Target, a bacterial DUF1971 domain-containing protein: MTQDLVGCSLPDGLIATGSSPVFERGTLPAALQQEHSLAEGFWAVLHVLAGSVRFEDLQTGEIRRISAPGRQVICPLAPHRLIADGQFRCRIDFFKSPISEPG

Starting nanobody (VHH): EVQLVESGGRLVRTGGSLRLSCAASGLTSRFDVDSWFRQAPGKEREVVADIVIFLGITWHADFVKGRFTISRDNAKNTVYLQMNSLKPEDTAVYYCARRTFLSGEVYDHWGQGTQVTVSS

Computed backbone of the complex, before any changes:
Amino acid sequence: MTQDLVGCSLPDGLIATGSSPVFERGTLPAALQQEHSLAEGFWAVLHVLAGSVRFEDLQTGEIRRISAPGRQVICPLAPHRLIADGQFRCRIDFFKSPISEPG
Amino acid sequence: EVQLVESGGRLVRTGGSLRLSCAASGLTSRFDVDSWFRQAPGKEREVVADIVIFLGITWHADFVKGRFTISRDNAKNTVYLQMNSLKPEDTAVYYCARRTFLSGEVYDHWGQGTQVTVSS
Repeated sequence: MTQDLVGCSLPDGLIATGSSPVFERGTLPAALQQEHSLAEGFWAVLHVLAGSVRFEDLQTGEIRRISAPGRQVICPLAPHRLIADGQFRCRIDFFKSPISEPG
Repeated sequence: EVQLVESGGRLVRTGGSLRLSCAASGLTSRFDVDSWFRQAPGKEREVVADIVIFLGITWHADFVKGRFTISRDNAKNTVYLQMNSLKPEDTAVYYCARRTFLSGEVYDHWGQGTQVTVSS
């Protein structure tokens, strides 16, 4: 019955806009543990550097455990949250589309 | 310093759409958060949506999910609120606000507001 998500991929040609600090269980912002999404034209990549963190896709309800070394591409307009129920180290890299530039 | 000016509020019919704009001037840091708030007469101001303006991370209040979308045009230093499927209960003055990293959850800058009226 599972309609597997076609994993979104990171397009070529994006502009890097920054990286988060390395987060651990005690420093992961509460806002990232609530439902959020990236605006149109923005991507991110979650990198799990040690341990594991869970990623909930709130559109489908699927929950995935991402274990080090692991990554999860996060596409625009995809509601999600992180579930921090163990020890981990992670970093999030952010990107934007140059096409989202104004005319 | 930072100044925020809302525009785009007007009268629309139930089911209609409207896009609000919040033009900002002044310096912006990577972790600045812009928010849309609304306040209906006799009610407390409530958050509608937030965006981390350089990183694109967004949050939306449950009462607007699927209908309203916050977005940003970095080149114009402007944040938008696209409002679809409008209802009479969306009638309110809409404000944009910014908090700086140093302010925590305290909003340092507010616009003057723009009136949205949704008729039946």

Residues are numbered sequentially along each chain, not by an antibody scheme. All structures and outcomes described here are computed, and none has been measured.

The starting nanobody meets its site mainly through CDR2. Binder Gly56 and Thr58 form backbone hydrogen bonds with target Ala39 and Ser37, respectively. Binder Leu55, Ile57 and Trp59 cover a patch made of target Ala31, Leu32, His36 and Phe94, while framework Lys65 forms a salt bridge with target Glu35. Each round is built from and compared with the current lead, initially this design.

Round 1 changes binder Arg30 to Leu, and the predicted effect is strongly negative. This CDR1 arginine only grazes target Thr17 and Gly18, yet the leucine variant cannot be placed reliably on the target. Such light contact does not explain so large a loss.

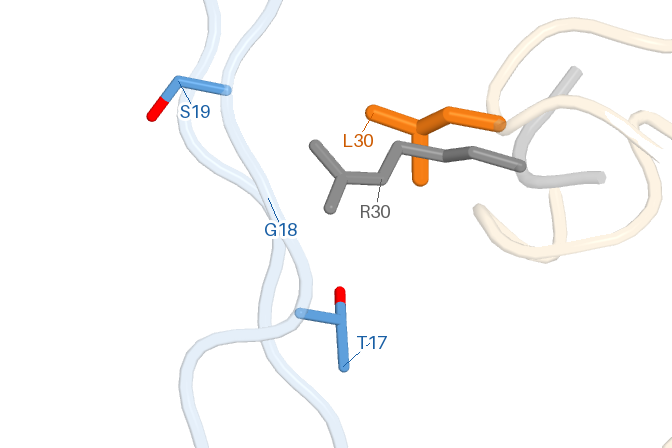
Arg30 to Leu near target Thr17, Gly18 and Ser19, with the old side chain in gray, the new one in orange and target residues in blue. Each close-up shows one of several predicted models, with close polar atoms joined by dashes; the text goes by what most predictions agree on, which may be fewer bonds.

In round 2, binder Gly56 to Pro has a strongly negative predicted effect. The CDR2 glycine pairs with the backbone of target Ala39, whereas proline leaves the binding mode uncertain. Proline lacks an amide hydrogen and restricts the backbone, either of which may disturb this pairing.

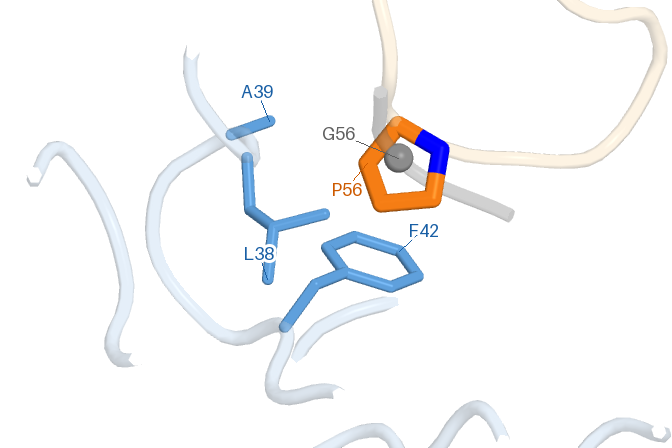
Gly56 to Pro beside target Leu38, Ala39 and Phe42.

Round 3 changes binder Thr58 to Met, with a positive predicted effect, and the variant becomes the current lead. Methionine keeps the backbone pairing with target Ser37 and the packing against Ala39, but gives up threonine's other hydrogen bonds to Ser37. The nanobody shifts, bringing CDR3 Leu102 onto target Pro21 and Phe23. This added nonpolar contact may outweigh the lost bonds.

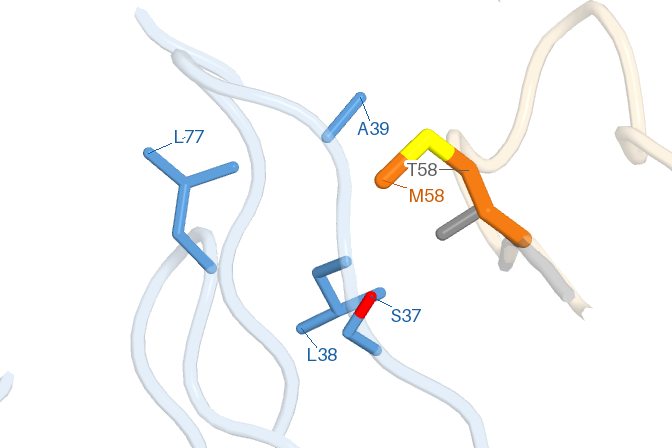
Thr58 to Met with target Ser37, Leu38, Ala39 and Leu77.

For binder Arg30 to Tyr, in round 4, the predicted effect is strongly negative. In the current lead the arginine donates a hydrogen bond to the backbone of target Thr17; with tyrosine, no dependable complex emerges. A flexible polar side chain may fit here better than a ring or a branched hydrocarbon.

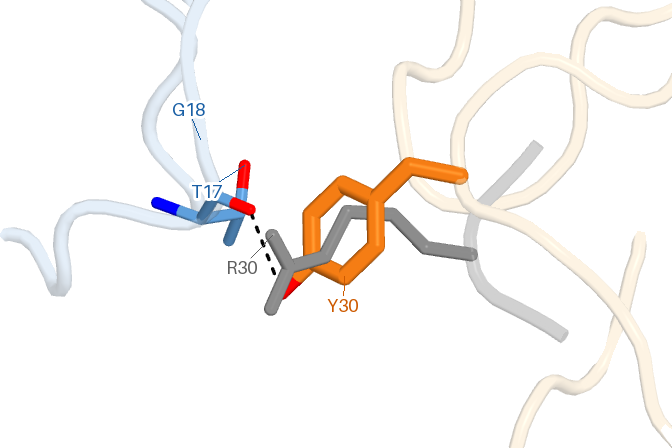
Arg30 to Tyr beside target Thr17 and Gly18.

Round 5 combines binder Leu55 to Asp with Leu102 to Val, and the predicted effect is strongly negative. The first leucine rests on target Phe94 and the second on target Pro21 and Phe23, while the variant has no well-defined placement. Burying a carboxylate against an aromatic ring is probably costly, although the shorter valine may contribute.

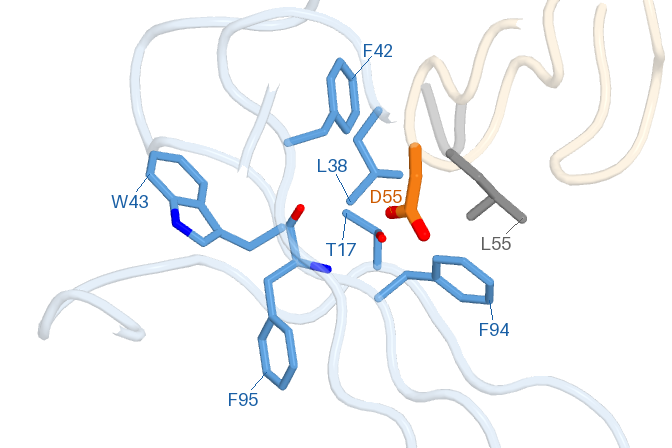
Leu55 to Asp, overlaid on the earlier design's pose, near target Leu38, Phe42 and Phe94.

Round 6 changes binder Phe54 to Arg and Phe101 to Leu. The predicted effect is positive, and both are carried forward. In CDR2, Phe54 brushes target Thr17 and Phe42, and arginine brushes only Phe42. Neither residue at CDR3 position 101 makes a lasting contact at this stage, so the contacts leave the gain unexplained.

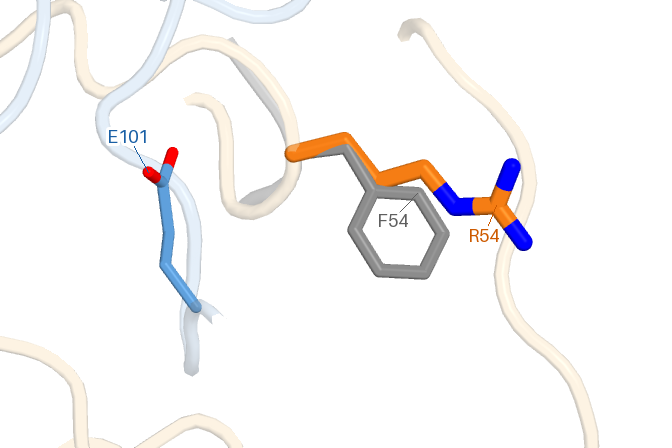
Phe54 to Arg with target Glu101.

Binder Met58 to Arg follows in round 7, with a negative predicted effect. Arginine retains the backbone pairing with target Ser37 and the contact with Ala39, and adds a hydrogen bond to Ser37. As with threonine, extra polar bonding brings no advantage over methionine.

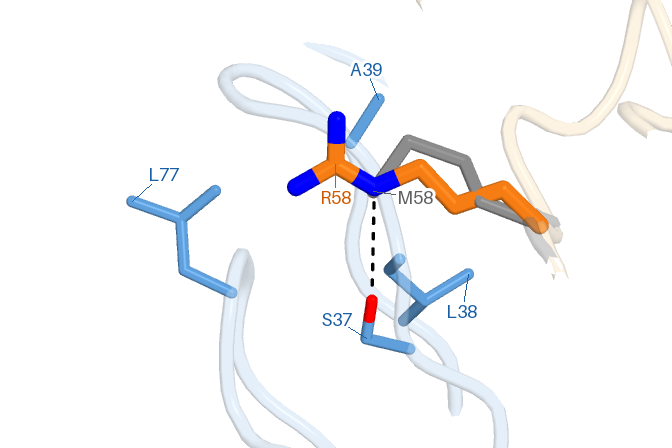
Met58 to Arg near target Ser37, Ala39 and Leu77.

Round 8 pairs binder Leu55 to Ala with Met58 to Thr, for a strongly negative predicted effect. Alanine still reaches target Phe94 and threonine regains its bonds to target Ser37, but binder Arg30 loses hold of target Thr17 and Gly18. Both the smaller side chain at 55 and the reversal of round 3 may be responsible.

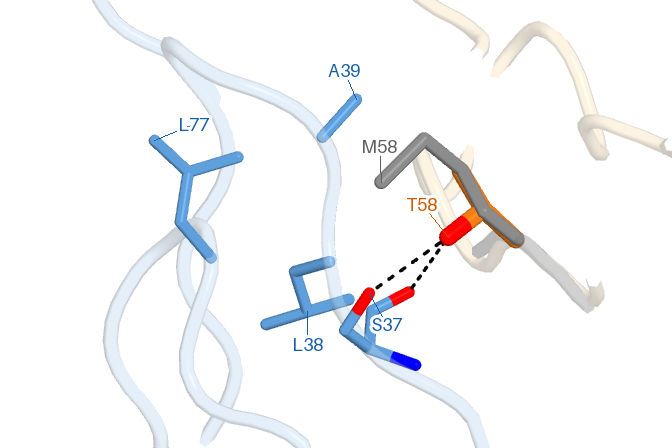
Met58 to Thr near target Ser37, Ala39 and Leu77.

In round 9, binder Leu55 to Gly is the sole change, and its predicted effect is strongly negative. The side chain that covers target Phe94 is gone, and the complex is no longer modelled with confidence. Lost nonpolar packing is a likely cause, perhaps compounded by a looser loop.

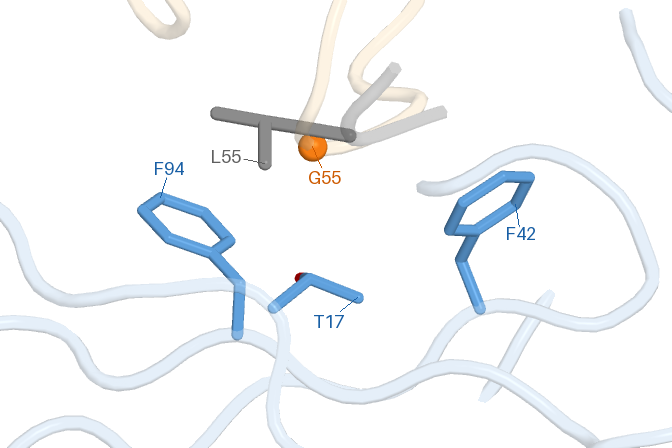
Leu55 to Gly with target Thr17, Phe42 and Phe94.

Round 10 changes binder Ile57 to Met and Trp59 to Met; together their predicted effect is negative. Position 57 keeps target His36 but trades Phe94 for Leu32. Tryptophan lies against target Ala31 and His36 and hydrogen-bonds to the Ala31 backbone, whereas its replacement only skims target Gln34 and Glu35. Binder Asp62 also approaches the like-charged target Glu35. Lost packing and repulsion could both contribute.

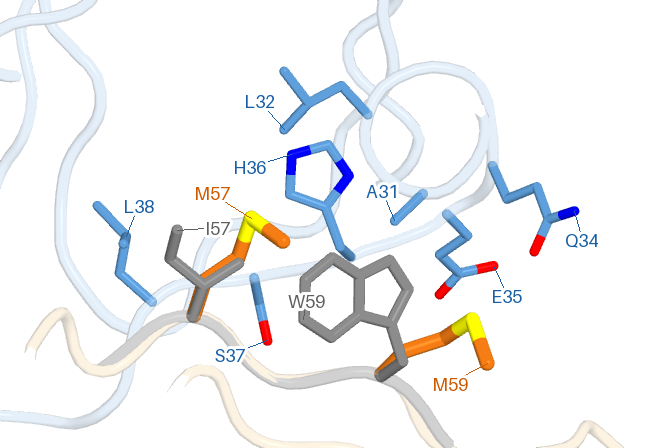
Ile57 to Met and Trp59 to Met among target Ala31, Leu32, Gln34, Glu35 and His36.

Binder Thr100 to Ser and Ser103 to Gly, in round 11, give a positive predicted effect, and both enter the current lead. Neither CDR3 position holds a stable target contact before or after. Smaller residues might help the loop settle around binder Leu102, but the contacts do not establish this.

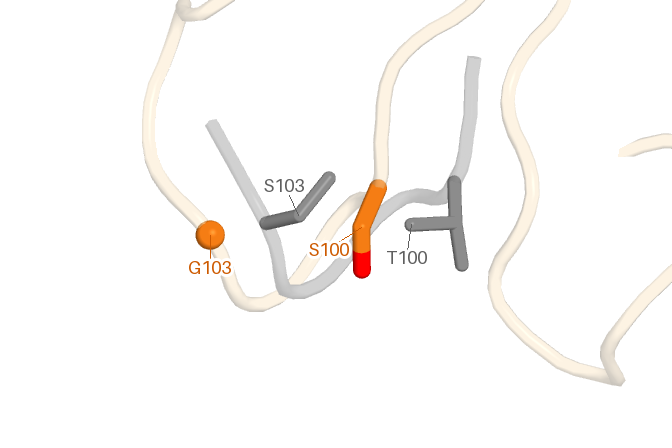
Thr100 to Ser and Ser103 to Gly, with no target residue near enough to draw.

Round 12 changes binder Leu102 to Trp, and the predicted effect is negative. Tryptophan keeps target Pro21 and Phe23 and extends to Ser20 and Pro29. Binder Leu55, Met58 and Asn74 gain packing on target Thr17, Ser37 and Glu101, respectively, but binder Phe31 loses target Ser20. The large ring may displace Phe31, so broader contact need not mean a better fit.

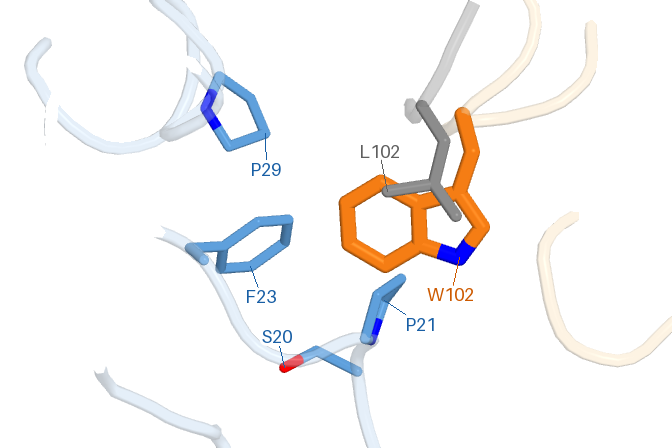
Leu102 to Trp against target Ser20, Pro21, Phe23 and Pro29.

When round 13 joins binder Gly56 to Pro with Trp59 to Leu, the predicted effect is strongly negative. Proline here retains a backbone bond with target Ala39 and packs against Ala39 and Phe42, while binder Phe31 gains target Pro21. Leucine still touches target Ala31 and His36 but cannot supply the indole's hydrogen bond. Given round 2, backbone strain is plausible, though the two changes are not separated.

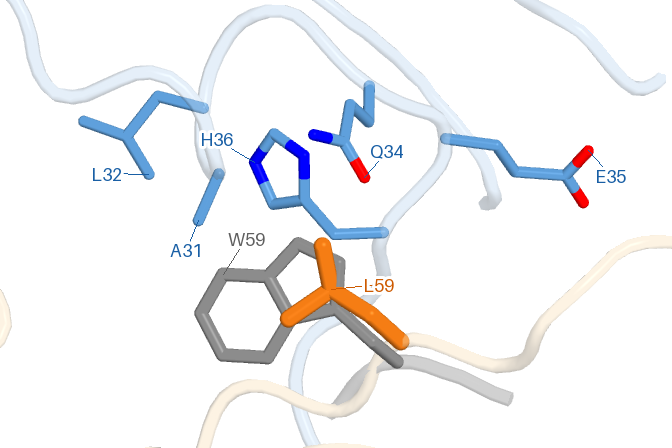
Trp59 to Leu near target Ala31, Leu32 and His36.

Round 14 introduces binder Leu55 to Arg and Leu101 to Tyr, with a strongly negative predicted effect. In the current lead these leucines contact target Phe94 and Pro29, respectively; the variant finds no reliable position. Charge at 55 may again be at fault, but a role for the tyrosine cannot be excluded.

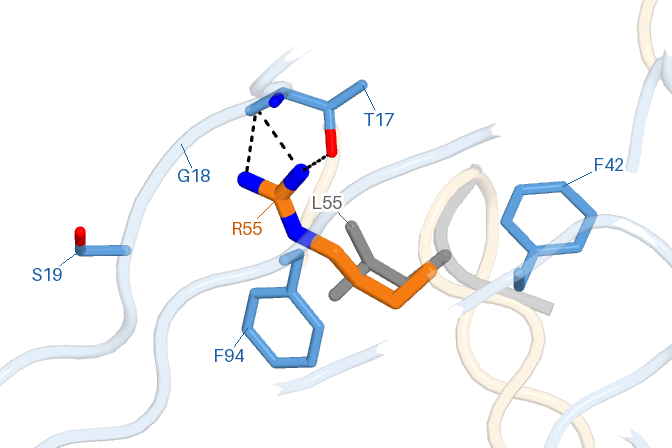
Leu55 to Arg with target Thr17, Phe42 and Phe94.

In round 15, binder Arg30 to Asn and Met58 to Leu have a negative predicted effect. Asparagine preserves the bond to the backbone of target Thr17 but not the packing on Gly18. Leucine reproduces methionine's contacts with target Ser37 and Ala39. Shorter reach at 30 or branching at 58 could account for the decline.

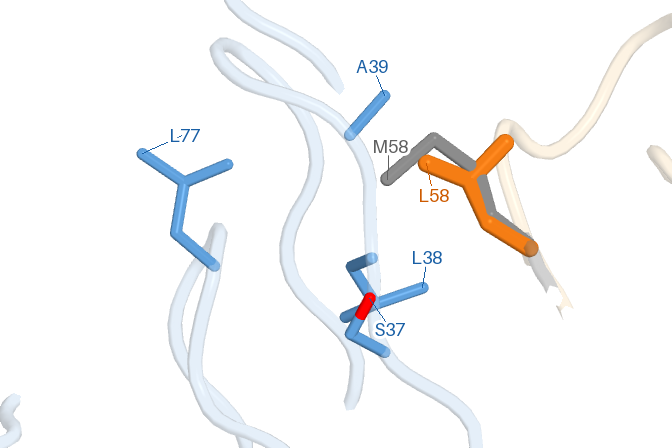
Met58 to Leu beside target Ser37, Ala39 and Leu77.

Round 16 changes binder Asp34 to Leu. Its predicted effect is positive, and it is retained. Neither side chain at this CDR1 position steadily touches the target, but framework Arg72 now packs against target Phe42. The benefit is presumably indirect, perhaps through the way the binder's loops are supported.

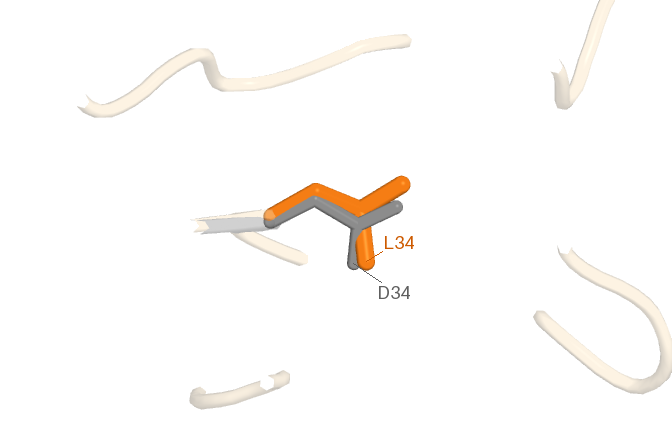
Asp34 to Leu, with no target residue within drawing range.

With binder Met58 to Glu, in round 17, the predicted effect is negative. Contacts with target Ser37 and Ala39 persist, but neighbouring binder Ile57 loses target Leu38. Both charges have now fared worse than methionine, suggesting a preference for an uncharged side chain.

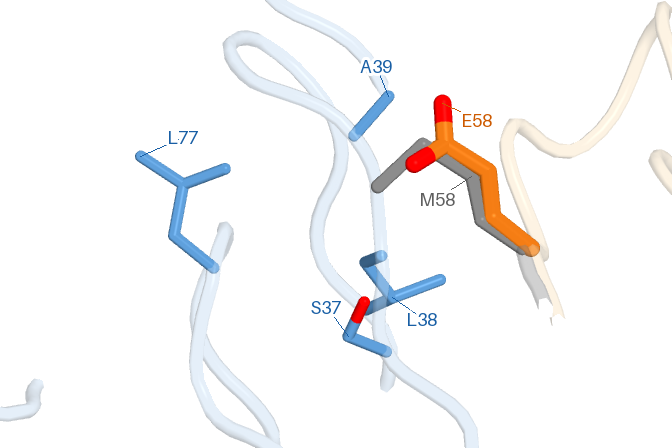
Met58 to Glu beside target Ser37, Leu38 and Ala39.

Round 18 changes binder Leu55 to Phe; the predicted effect is about neutral, and the current lead stands. The ring keeps target Phe94 and adds Thr17 and Gly18, both of which binder Arg30 relinquishes. Binder Arg54 bonds to the target Thr17 backbone instead, and binder Phe31 reaches target Pro21. These gains and losses appear to cancel.

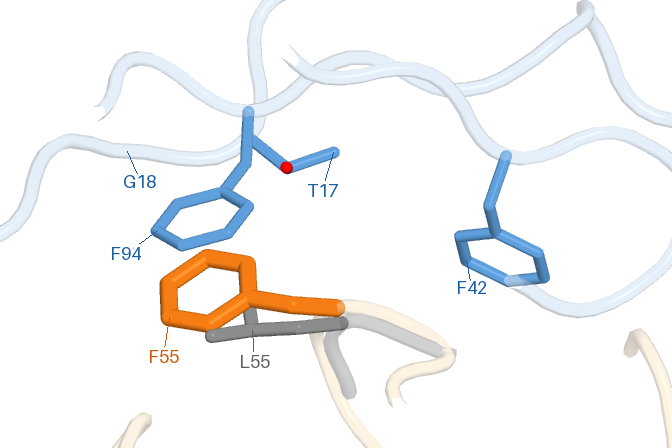
Leu55 to Phe among target Thr17, Gly18, Phe42 and Phe94.

Round 19 applies binder Leu55 to Gly to the current lead, and the predicted effect is strongly negative, as in round 9. Packing on target Phe94 gives way to faint contact with Leu38, Phe42 and Phe94, consistent with a need for nonpolar bulk.

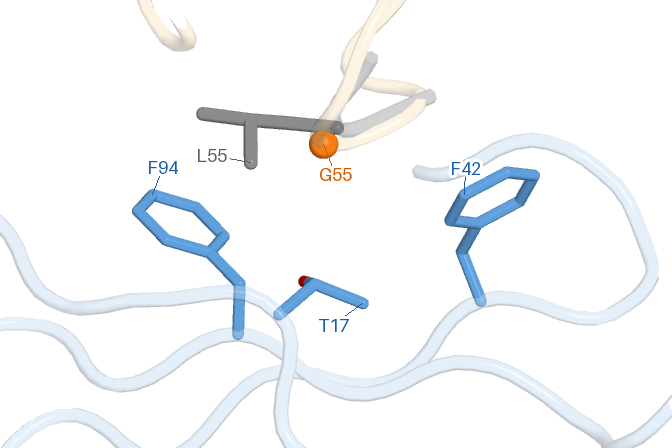
Leu55 to Gly near target Thr17, Phe42 and Phe94.

The best design overall is that of round 16, carrying Asp34 to Leu, Phe54 to Arg, Thr58 to Met, Thr100 to Ser, Phe101 to Leu and Ser103 to Gly. Relative to the start, their combined predicted effect is strongly positive, and the interface is modelled with confidence.

Final nanobody: EVQLVESGGRLVRTGGSLRLSCAASGLTSRFDVLSWFRQAPGKEREVVADIVIRLGIMWHADFVKGRFTISRDNAKNTVYLQMNSLKPEDTAVYYCARRSLLGGEVYDHWGQGTQVTVSS

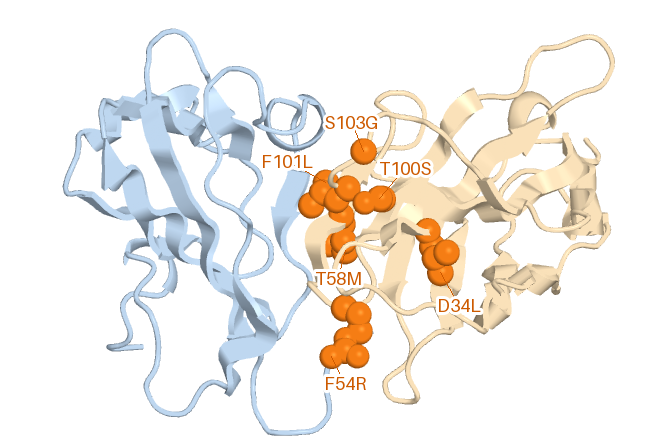
The final complex, with the target in pale blue, the binder in pale orange and side chains that differ from the start as orange spheres.

For this target, the predictions favor an interface carried by binder positions 55 to 59. Position 55 calls for a large nonpolar residue, Leu or Phe, over target Phe94. Binder Gly56 and a flexible, uncharged Met58 suit the backbone pairing with target Ala39 and Ser37. Binder Ile57 and Trp59 are best kept together over target Ala31, His36, Leu38 and Phe94, although neither is changed alone. On the flanks, the predictions favor binder Arg30 at target Thr17 and Gly18, and a medium-sized nonpolar Leu102 at target Pro21 and Phe23. They also prefer binder Leu34, Arg54 with Leu101, and Ser100 with Gly103, despite little direct contact. They disfavor Gly at 55, Pro at 56, Thr or a charge at 58, Leu or Tyr at 30, and Trp at 102. On the evidence of paired changes, Ala and charged residues at 55 are probably also best avoided.